# Fitting a nanobody to the loops and strands of a DUF4160 protein

How do you grip a surface where greasy side chains sit among acids and histidines? Hydrocarbon wants to be covered, while polar groups give up their water reluctantly unless offered a partner. That is the problem posed by our target, a DUF4160 domain-containing protein from Alphaproteobacteria.

Here is the target: MPTIVKIGNIAIQIYADDHNPPHFHVVTPDHEAAVLLDSLELMVGSMDRKSLKAALEWARDNKEQLINEWNRLNP

And here is our starting binder, a nanobody: EVQLLESGGGEVQPGGSLRLSCAASGFTISTSIMSWYRQAPGKQREWVSTILESGSLVYAESVKGRFTISRDNAKNTLYLQMSSLRAEDTAVYYCATVPYEFRGGLIPGKTYYWGQGTLVTVKP

A model of the two together, with the target as the first chain:
């Protein structure tokens, strides 16, 4: 699974051949959530507030990178 | 067993409207991610719209402002209201869902369940 970045114990991942709408996964040892790429809205899953906040802050600042990776892996 | 049955397709003039329906059985749509896809002749299946469990609505850029996804949880039915139809909207329209898997929390799986499709033809 292609991890885009690790922030402590948080992995942000984009999977190849994944379903739409465009999204990324936020993964910790105990939880996983899918987050919409465009709106950064929680799509499904669960995540503690602190980890989600950190992931969303990184994603907001790196949104172009995430969009490019989604398009590369889900043409 | 999961089943999705689309209906409401037909022929329509440019600028016209159609409402597609997708009757779901074997699962509850209100606790699922539900999507519409379409496939034009000779093209790959293209994502159109998604309604999240929360009720949030997401649209492909090509249909924003013209299509509205909705659901009726009491009838376990997904809808797509299409308006301002154009020739490029001609396609077989499919509803779809992805069952959840458990992996430290519920996440969408990788396998779509599809309906049979309903044909929408926009004529000159």

Every structure and every change in binding I describe is predicted, not measured. Numbering runs sequentially along each chain, without an antibody scheme, and CDR1, CDR2 and CDR3 are the binder's three variable loops. In each round, a script mutates the running best, which at first is the starting design.

## CDR2 and the target's Leu36 and Met43

We begin with L52R, and relative to the running best, predicted binding deteriorates sharply. The binder's Leu52, in CDR2, rests against the target's Leu36 and Met43. With arginine, the complex cannot be modelled reliably, so I have no new contacts to describe. A charge is plausibly a poor replacement for hydrocarbon here.

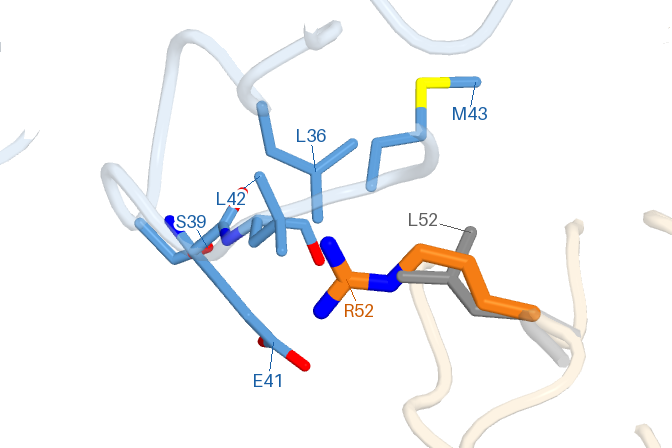
L52R, overlaid on the earlier pose, with the old side chain gray, the new one orange, and target residues including Leu36, Glu41 and Met43 blue. The close-ups each come from a single predicted structure, whose polar contacts are dashed; the text goes by what most predictions agree on, which may be fewer bonds.

## CDR3 and the target's His19, Glu32 and Val44

Bearing E101N, the binder is predicted to bind with about unchanged strength. Neither glutamate nor asparagine at this CDR3 position keeps a steady contact. The binder's neighboring Phe102 settles onto the target's Val44 and Gly45, but without evident benefit, and the mutation is not kept.

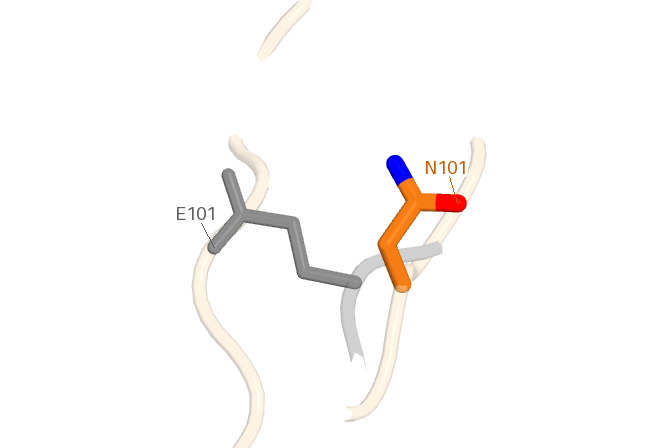
E101N, with no target residue near enough to draw.

Judged against the running best, the R103K/G104Y variant's modelled hold is neither firmer nor looser. In CDR3, Arg103 forms a salt bridge with the target's Glu32, and Gly104 grazes the target's Asp30, His31 and Glu32. Neither replacement keeps a contact, even though lysine preserves the charge. Perhaps the bridge is worth little, as is common for ion pairs exposed to water.

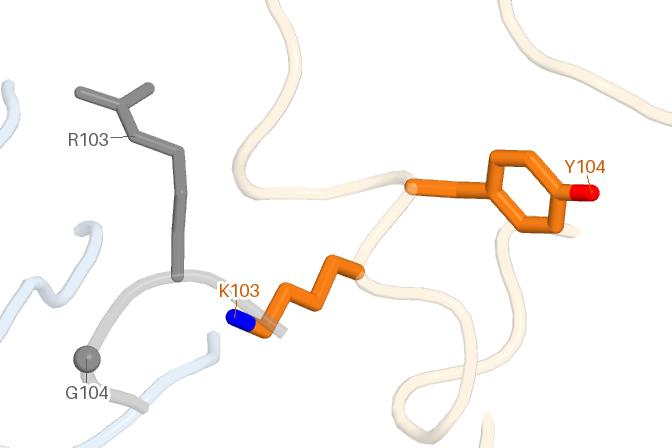
R103K/G104Y, with the old binder overlaid on the new pose and no target residue within drawing range.

After P108L, the binder likely binds as before, according to the prediction. Its Pro108, in CDR3, lies against the target's His19 and Val44, whereas leucine only brushes those residues and Met43. Meanwhile, the backbone of the binder's Gly109 gains a hydrogen bond to His19. Loss and gain may cancel, and proline stays in the running best.

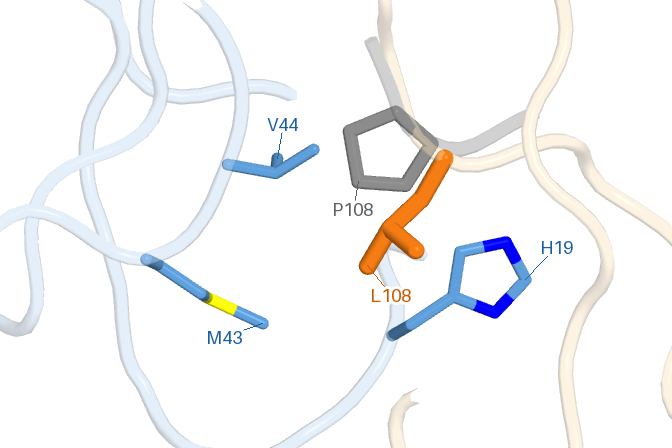
P108L beside the target's His19, Met43 and Val44.

Next comes R103T/Y112T, and predicted binding persists essentially unchanged. The salt bridge to the target's Glu32 goes. So do the contacts of Tyr112, late in CDR3, which leans on the target's His19 and hydrogen-bonds to the backbone of its Asn20. Neither threonine supplies a substitute, which suggests that both original side chains are dispensable in this design.

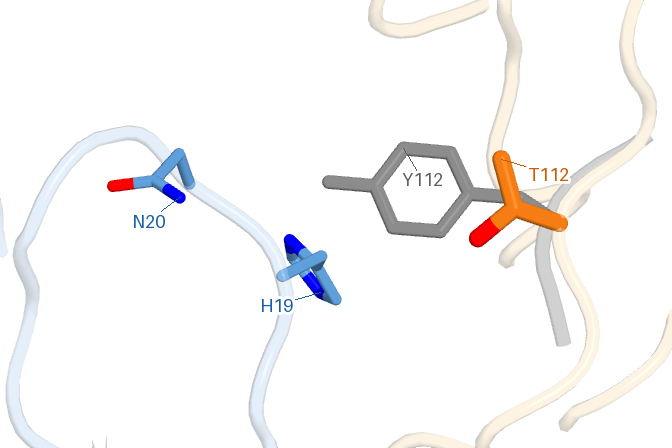
Y112T, from R103T/Y112T, beside the target's His19 and Asn20.

With Y112T alone, the binder is expected to bind about as strongly as the running best. Again the contacts with the target's His19 and Asn20 disappear, and this time the binder shifts its position. That adjustment might compensate, or the tyrosine might simply contribute little.

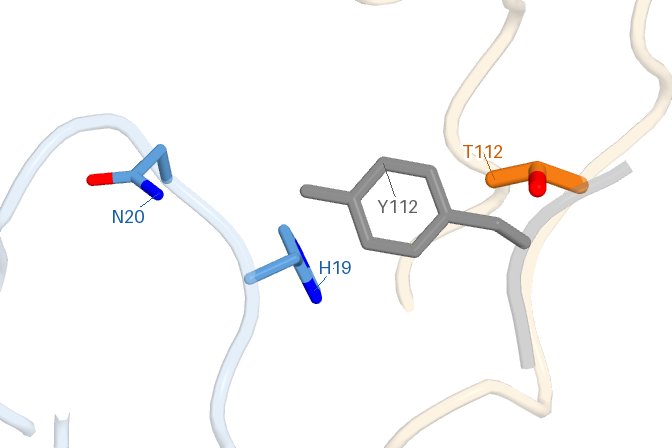
Y112T alone, with the target's His19 and Asn20.

## CDR2 and CDR3 around the target's Pro21 and His19

Set against the running best, the L52Y/V58L variant's computed hold is far looser. In CDR2, Leu52 covers the target's Leu36 and Met43, and Val58 meets the target's Pro21. Both replacements are larger, and no trustworthy arrangement of the complex emerges. I suspect crowding, but this pair cannot tell us which mutation is responsible.

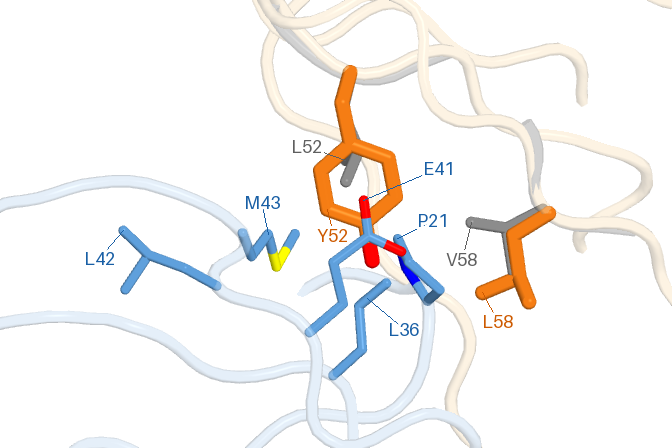
L52Y/V58L, overlaid on the earlier pose, near target residues including Pro21, Leu36 and Met43.

After R103N/G109N, the prediction is that the binder likely binds as it did. These CDR3 mutations remove Arg103's bridge to the target's Glu32 and Gly109's glancing touch on the target's His19, and neither asparagine finds a steady partner. Lysine, threonine and asparagine have now all been tolerated at binder position 103, each alongside another mutation.

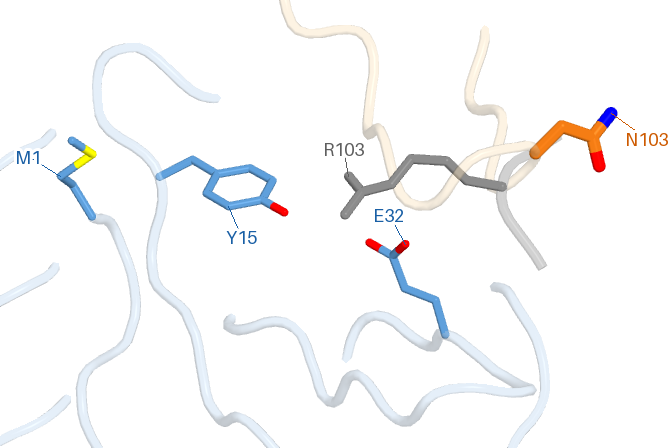
R103N, from R103N/G109N, with the target's Met1, Tyr15 and Glu32.

Now take L52D: relative to the running best, predicted binding deteriorates severely. Leucine's packing against the target's Leu36 and Met43 gives way to a complex too uncertain to interpret. Since either sign of charge fares badly here, the likely cost is trading hydrophobic contact for a group that prefers water.

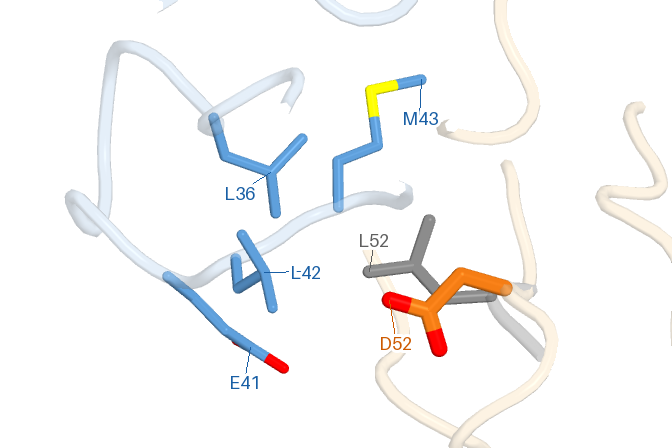
L52D, overlaid on the earlier pose, with the target's Leu36, Glu41, Leu42 and Met43.

Carrying V58Y, the binder is predicted to bind less strongly. Its compact Val58 sits against the ring of the target's Pro21, and a tyrosine may be too bulky for that spot. This remains a guess, because the variant's placement on the target is uncertain. Our running best is still the starting design.

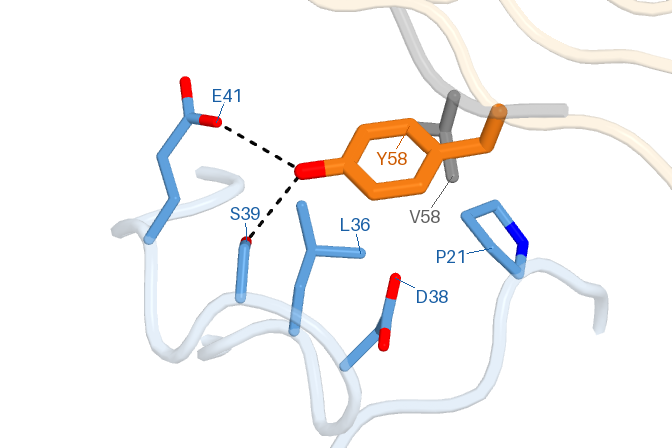
V58Y among target residues including Pro21, Leu36 and Glu41.

## The flanks of CDR3

Compared with the running best, the P99K/G109R variant's modelled hold is firmer, and we carry both mutations forward. Binder position 99 has no steady contact before or after, and Arg109 gives up glycine's faint touch on the target's His19. The new contacts appear elsewhere, as the binder's Phe102 comes to lie against the target's Glu32, Val44 and Gly45.

Replacing a proline and a glycine changes the shapes a loop can take, and added positive charge may suit this site's acids. Both explanations are inferences, and neither mutation can claim the credit alone.

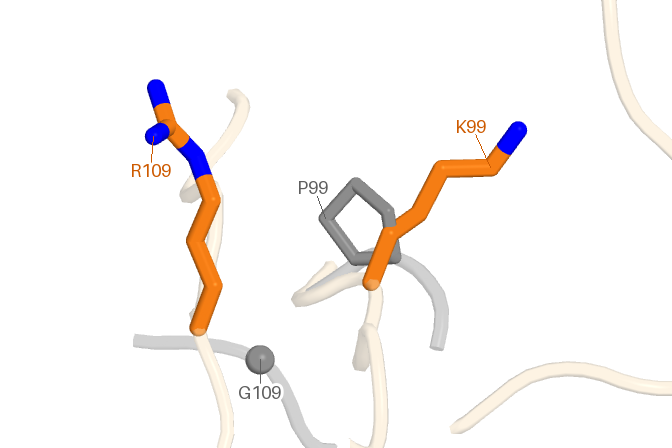
P99K/G109R, with the old binder overlaid on the new pose and no target residue close enough to show.

## The target's loop from Glu41 to Gly45

After S56K, the modelled binder likely binds as before. In CDR2, Ser56 hydrogen-bonds to the target's Glu41. Lysine makes a salt bridge with that acid and lies along both it and the target's Leu36. Why no gain? Immobilizing a long side chain and stripping water from charges may cost as much as the contacts repay. Serine stays.

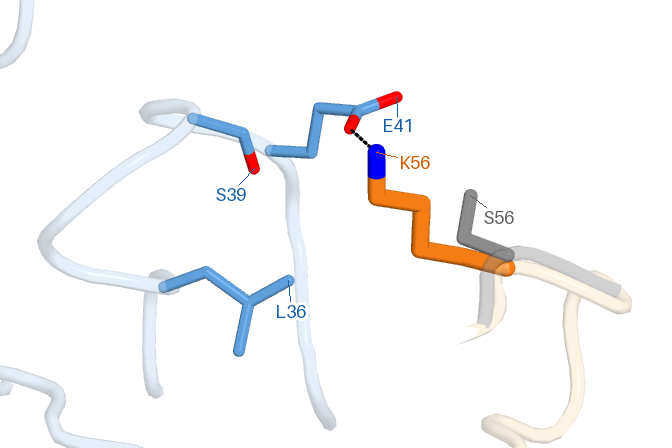
S56K with the target's Leu36, Ser39 and Glu41.

We turn to L52I/F102K, where predicted binding remains about the same. The binder's Ile52 still meets the target's Met43 but leaves Leu36, which the binder's Val58 picks up. In CDR3, Lys102 loses phenylalanine's contacts with the target's Glu32, Val44 and Gly45. So position 52 seems to accept a similar-sized hydrocarbon, and we should hesitate to credit Phe102 for the earlier gain. Neither mutation is kept.

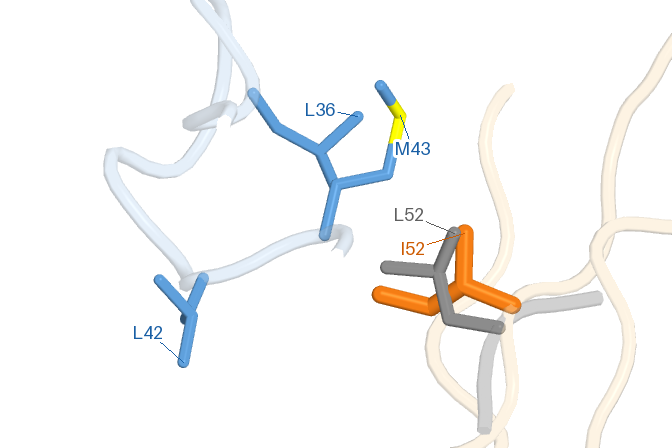
L52I, from L52I/F102K, with the target's Leu36, Leu42 and Met43.

Bearing I33A, the binder is computed to bind much less strongly. Its Ile33, in CDR1, started against the target's Met43 and now rests on Val44, while alanine holds neither. The binder's Val58 also leaves the target's Pro21. New hydrogen bonds, from the binder's Tyr100 to the target's His23 and from its Lys110 to the backbone of the target's Asp17, do not make up the difference. Isoleucine's bulk may help seat the surrounding interface.

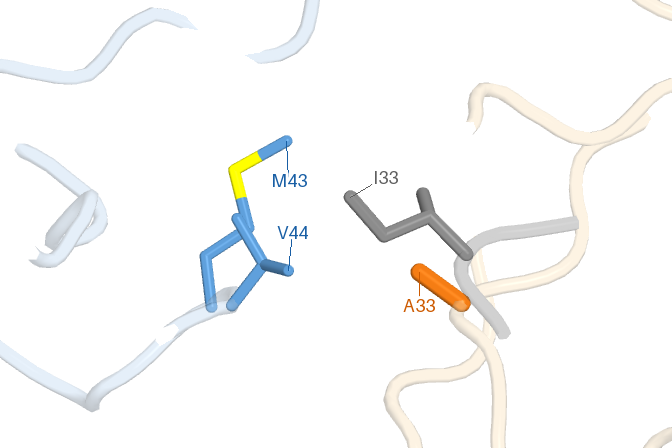
I33A beside the target's Met43 and Val44.

## Binder positions 101 and 58

Judged against the present running best, the E101N variant's predicted hold is firmer, and we keep it. Neither side chain has a steady target contact, so contacts do not explain the gain. This same mutation was neutral before the binder acquired Lys99 and Arg109. Removing the negative charge may matter only in that altered loop.

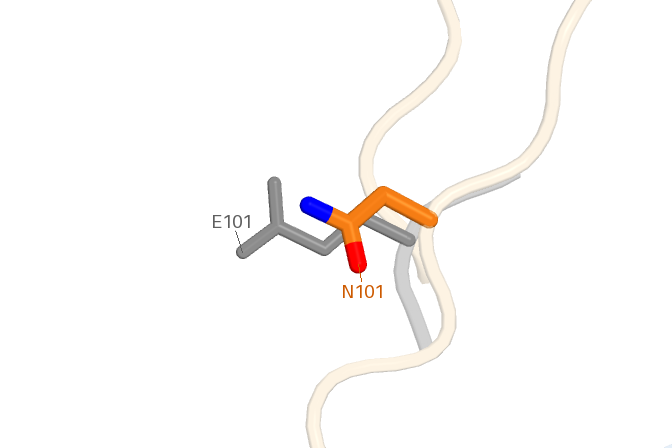
E101N, with no target residue sufficiently close to appear.

After V58M, the prediction is that the binder likely binds far more loosely. Methionine keeps valine's contact with the target's Pro21 and also reaches the target's Leu36, so the contacts alone give no warning. A short, branched side chain may fit this part of CDR2 better than a long, flexible one.

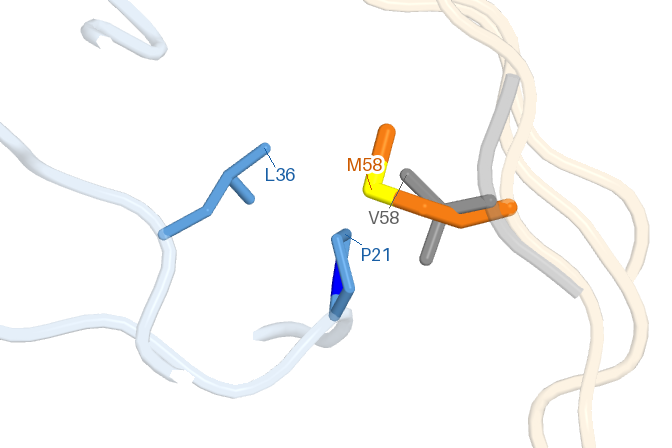
V58M with the target's Pro21 and Leu36.

## CDR3 and the target's histidines

Here is P108L again; relative to the running best, predicted binding improves, and the mutation is carried forward. By now the binder's Pro108 sits against the target's Tyr15 and His25, a different setting from before. Leucine itself makes no steady contact. However, the binder's Gly105 exchanges its earlier hydrogen bond to the target's Glu32 for one joining their backbones, and its Leu106 settles on the target's Asp30 and His31.

There are losses too: the binder's Ile33 leaves the target's Val44, and its Phe102 leaves Glu32. My reading is that, in this version of CDR3, releasing proline's constraint lets the neighboring stretch lie more favorably.

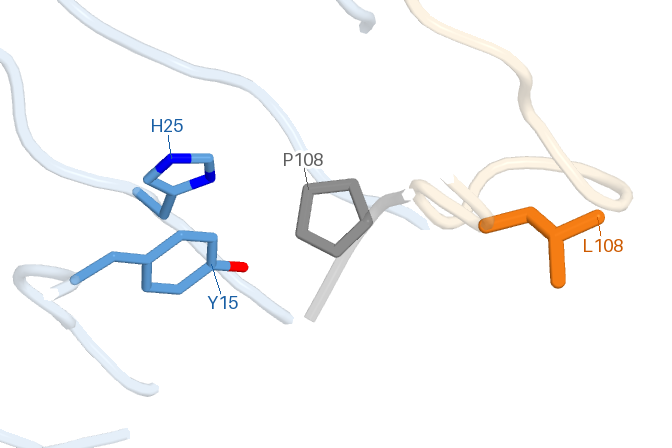
P108L with the target's Tyr15 and His25.

With Y100N/K110Y, the binder is expected to bind far less strongly. In CDR3, Tyr100 hydrogen-bonds to the target's His19 and presses against His19 and Val44; asparagine retains only Val44. The binder's Lys110 forms a salt bridge with the target's Asp18, whereas tyrosine lies against Asp18 and His19 and hydrogen-bonds to the target backbone at Asp17 and His19.

Elsewhere, the binder's Trp47, Val58 and Tyr112 gain contacts with the target's Pro22, Leu36 and Asn20 backbone, respectively, while its Leu106 leaves the target's Asp30. Losing the ring at 100, the charge at 110, or both probably outweighs the additions.

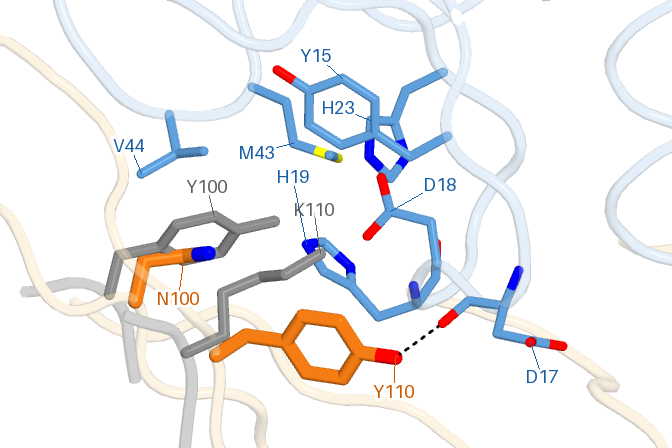
Y100N/K110Y among target residues including Asp17, Asp18, His19 and Val44.

## The interface as a whole

The overall best design carries P99K/E101N/P108L/G109R and is predicted to bind far better than the start, with a confidently modelled interface.

Its sequence is: EVQLLESGGGEVQPGGSLRLSCAASGFTISTSIMSWYRQAPGKQREWVSTILESGSLVYAESVKGRFTISRDNAKNTLYLQMSSLRAEDTAVYYCATVKYNFRGGLILRKTYYWGQGTLVTVKP

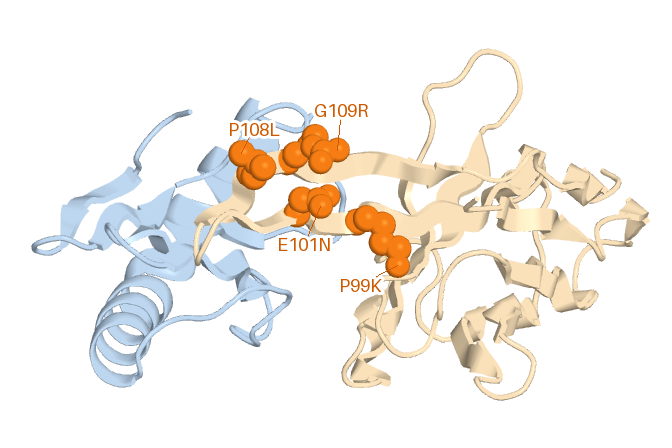
The final complex, with the target pale blue, the binder pale orange, and side chains that differ from the start as orange spheres.

So what does this target want? The predictions favor modest-sized hydrocarbon side chains in CDR2: leucine, or perhaps isoleucine, at 52 for the target's Leu36 and Met43 patch, and valine at 58 for its Pro21. They disfavor charge at 52 and extra bulk at 58, alone or with a larger residue at 52. They also favor isoleucine over alanine at binder position 33, although it has no steady contact in the final model.

Around the target's Asp18 and His19, they favor keeping the binder's aromatic Tyr100 and positive Lys110, which were tested only together. The binder's Tyr37, Trp47, Thr50 and Val98 also meet that target loop, while its residues 105 to 107 run along the target's Asp30 to Glu32, but none of these was varied. Binder positions 56, 102, 103 and 112 appear more forgiving.

Finally, the predictions favor a CDR3 with lysine at 99 and arginine at 109, then asparagine at 101 and leucine at 108, none of which steadily touches the target. Preserve the compact hydrophobic contacts, look for gains in the loop's shape and charge, and avoid choosing a side chain merely because it touches more of the target.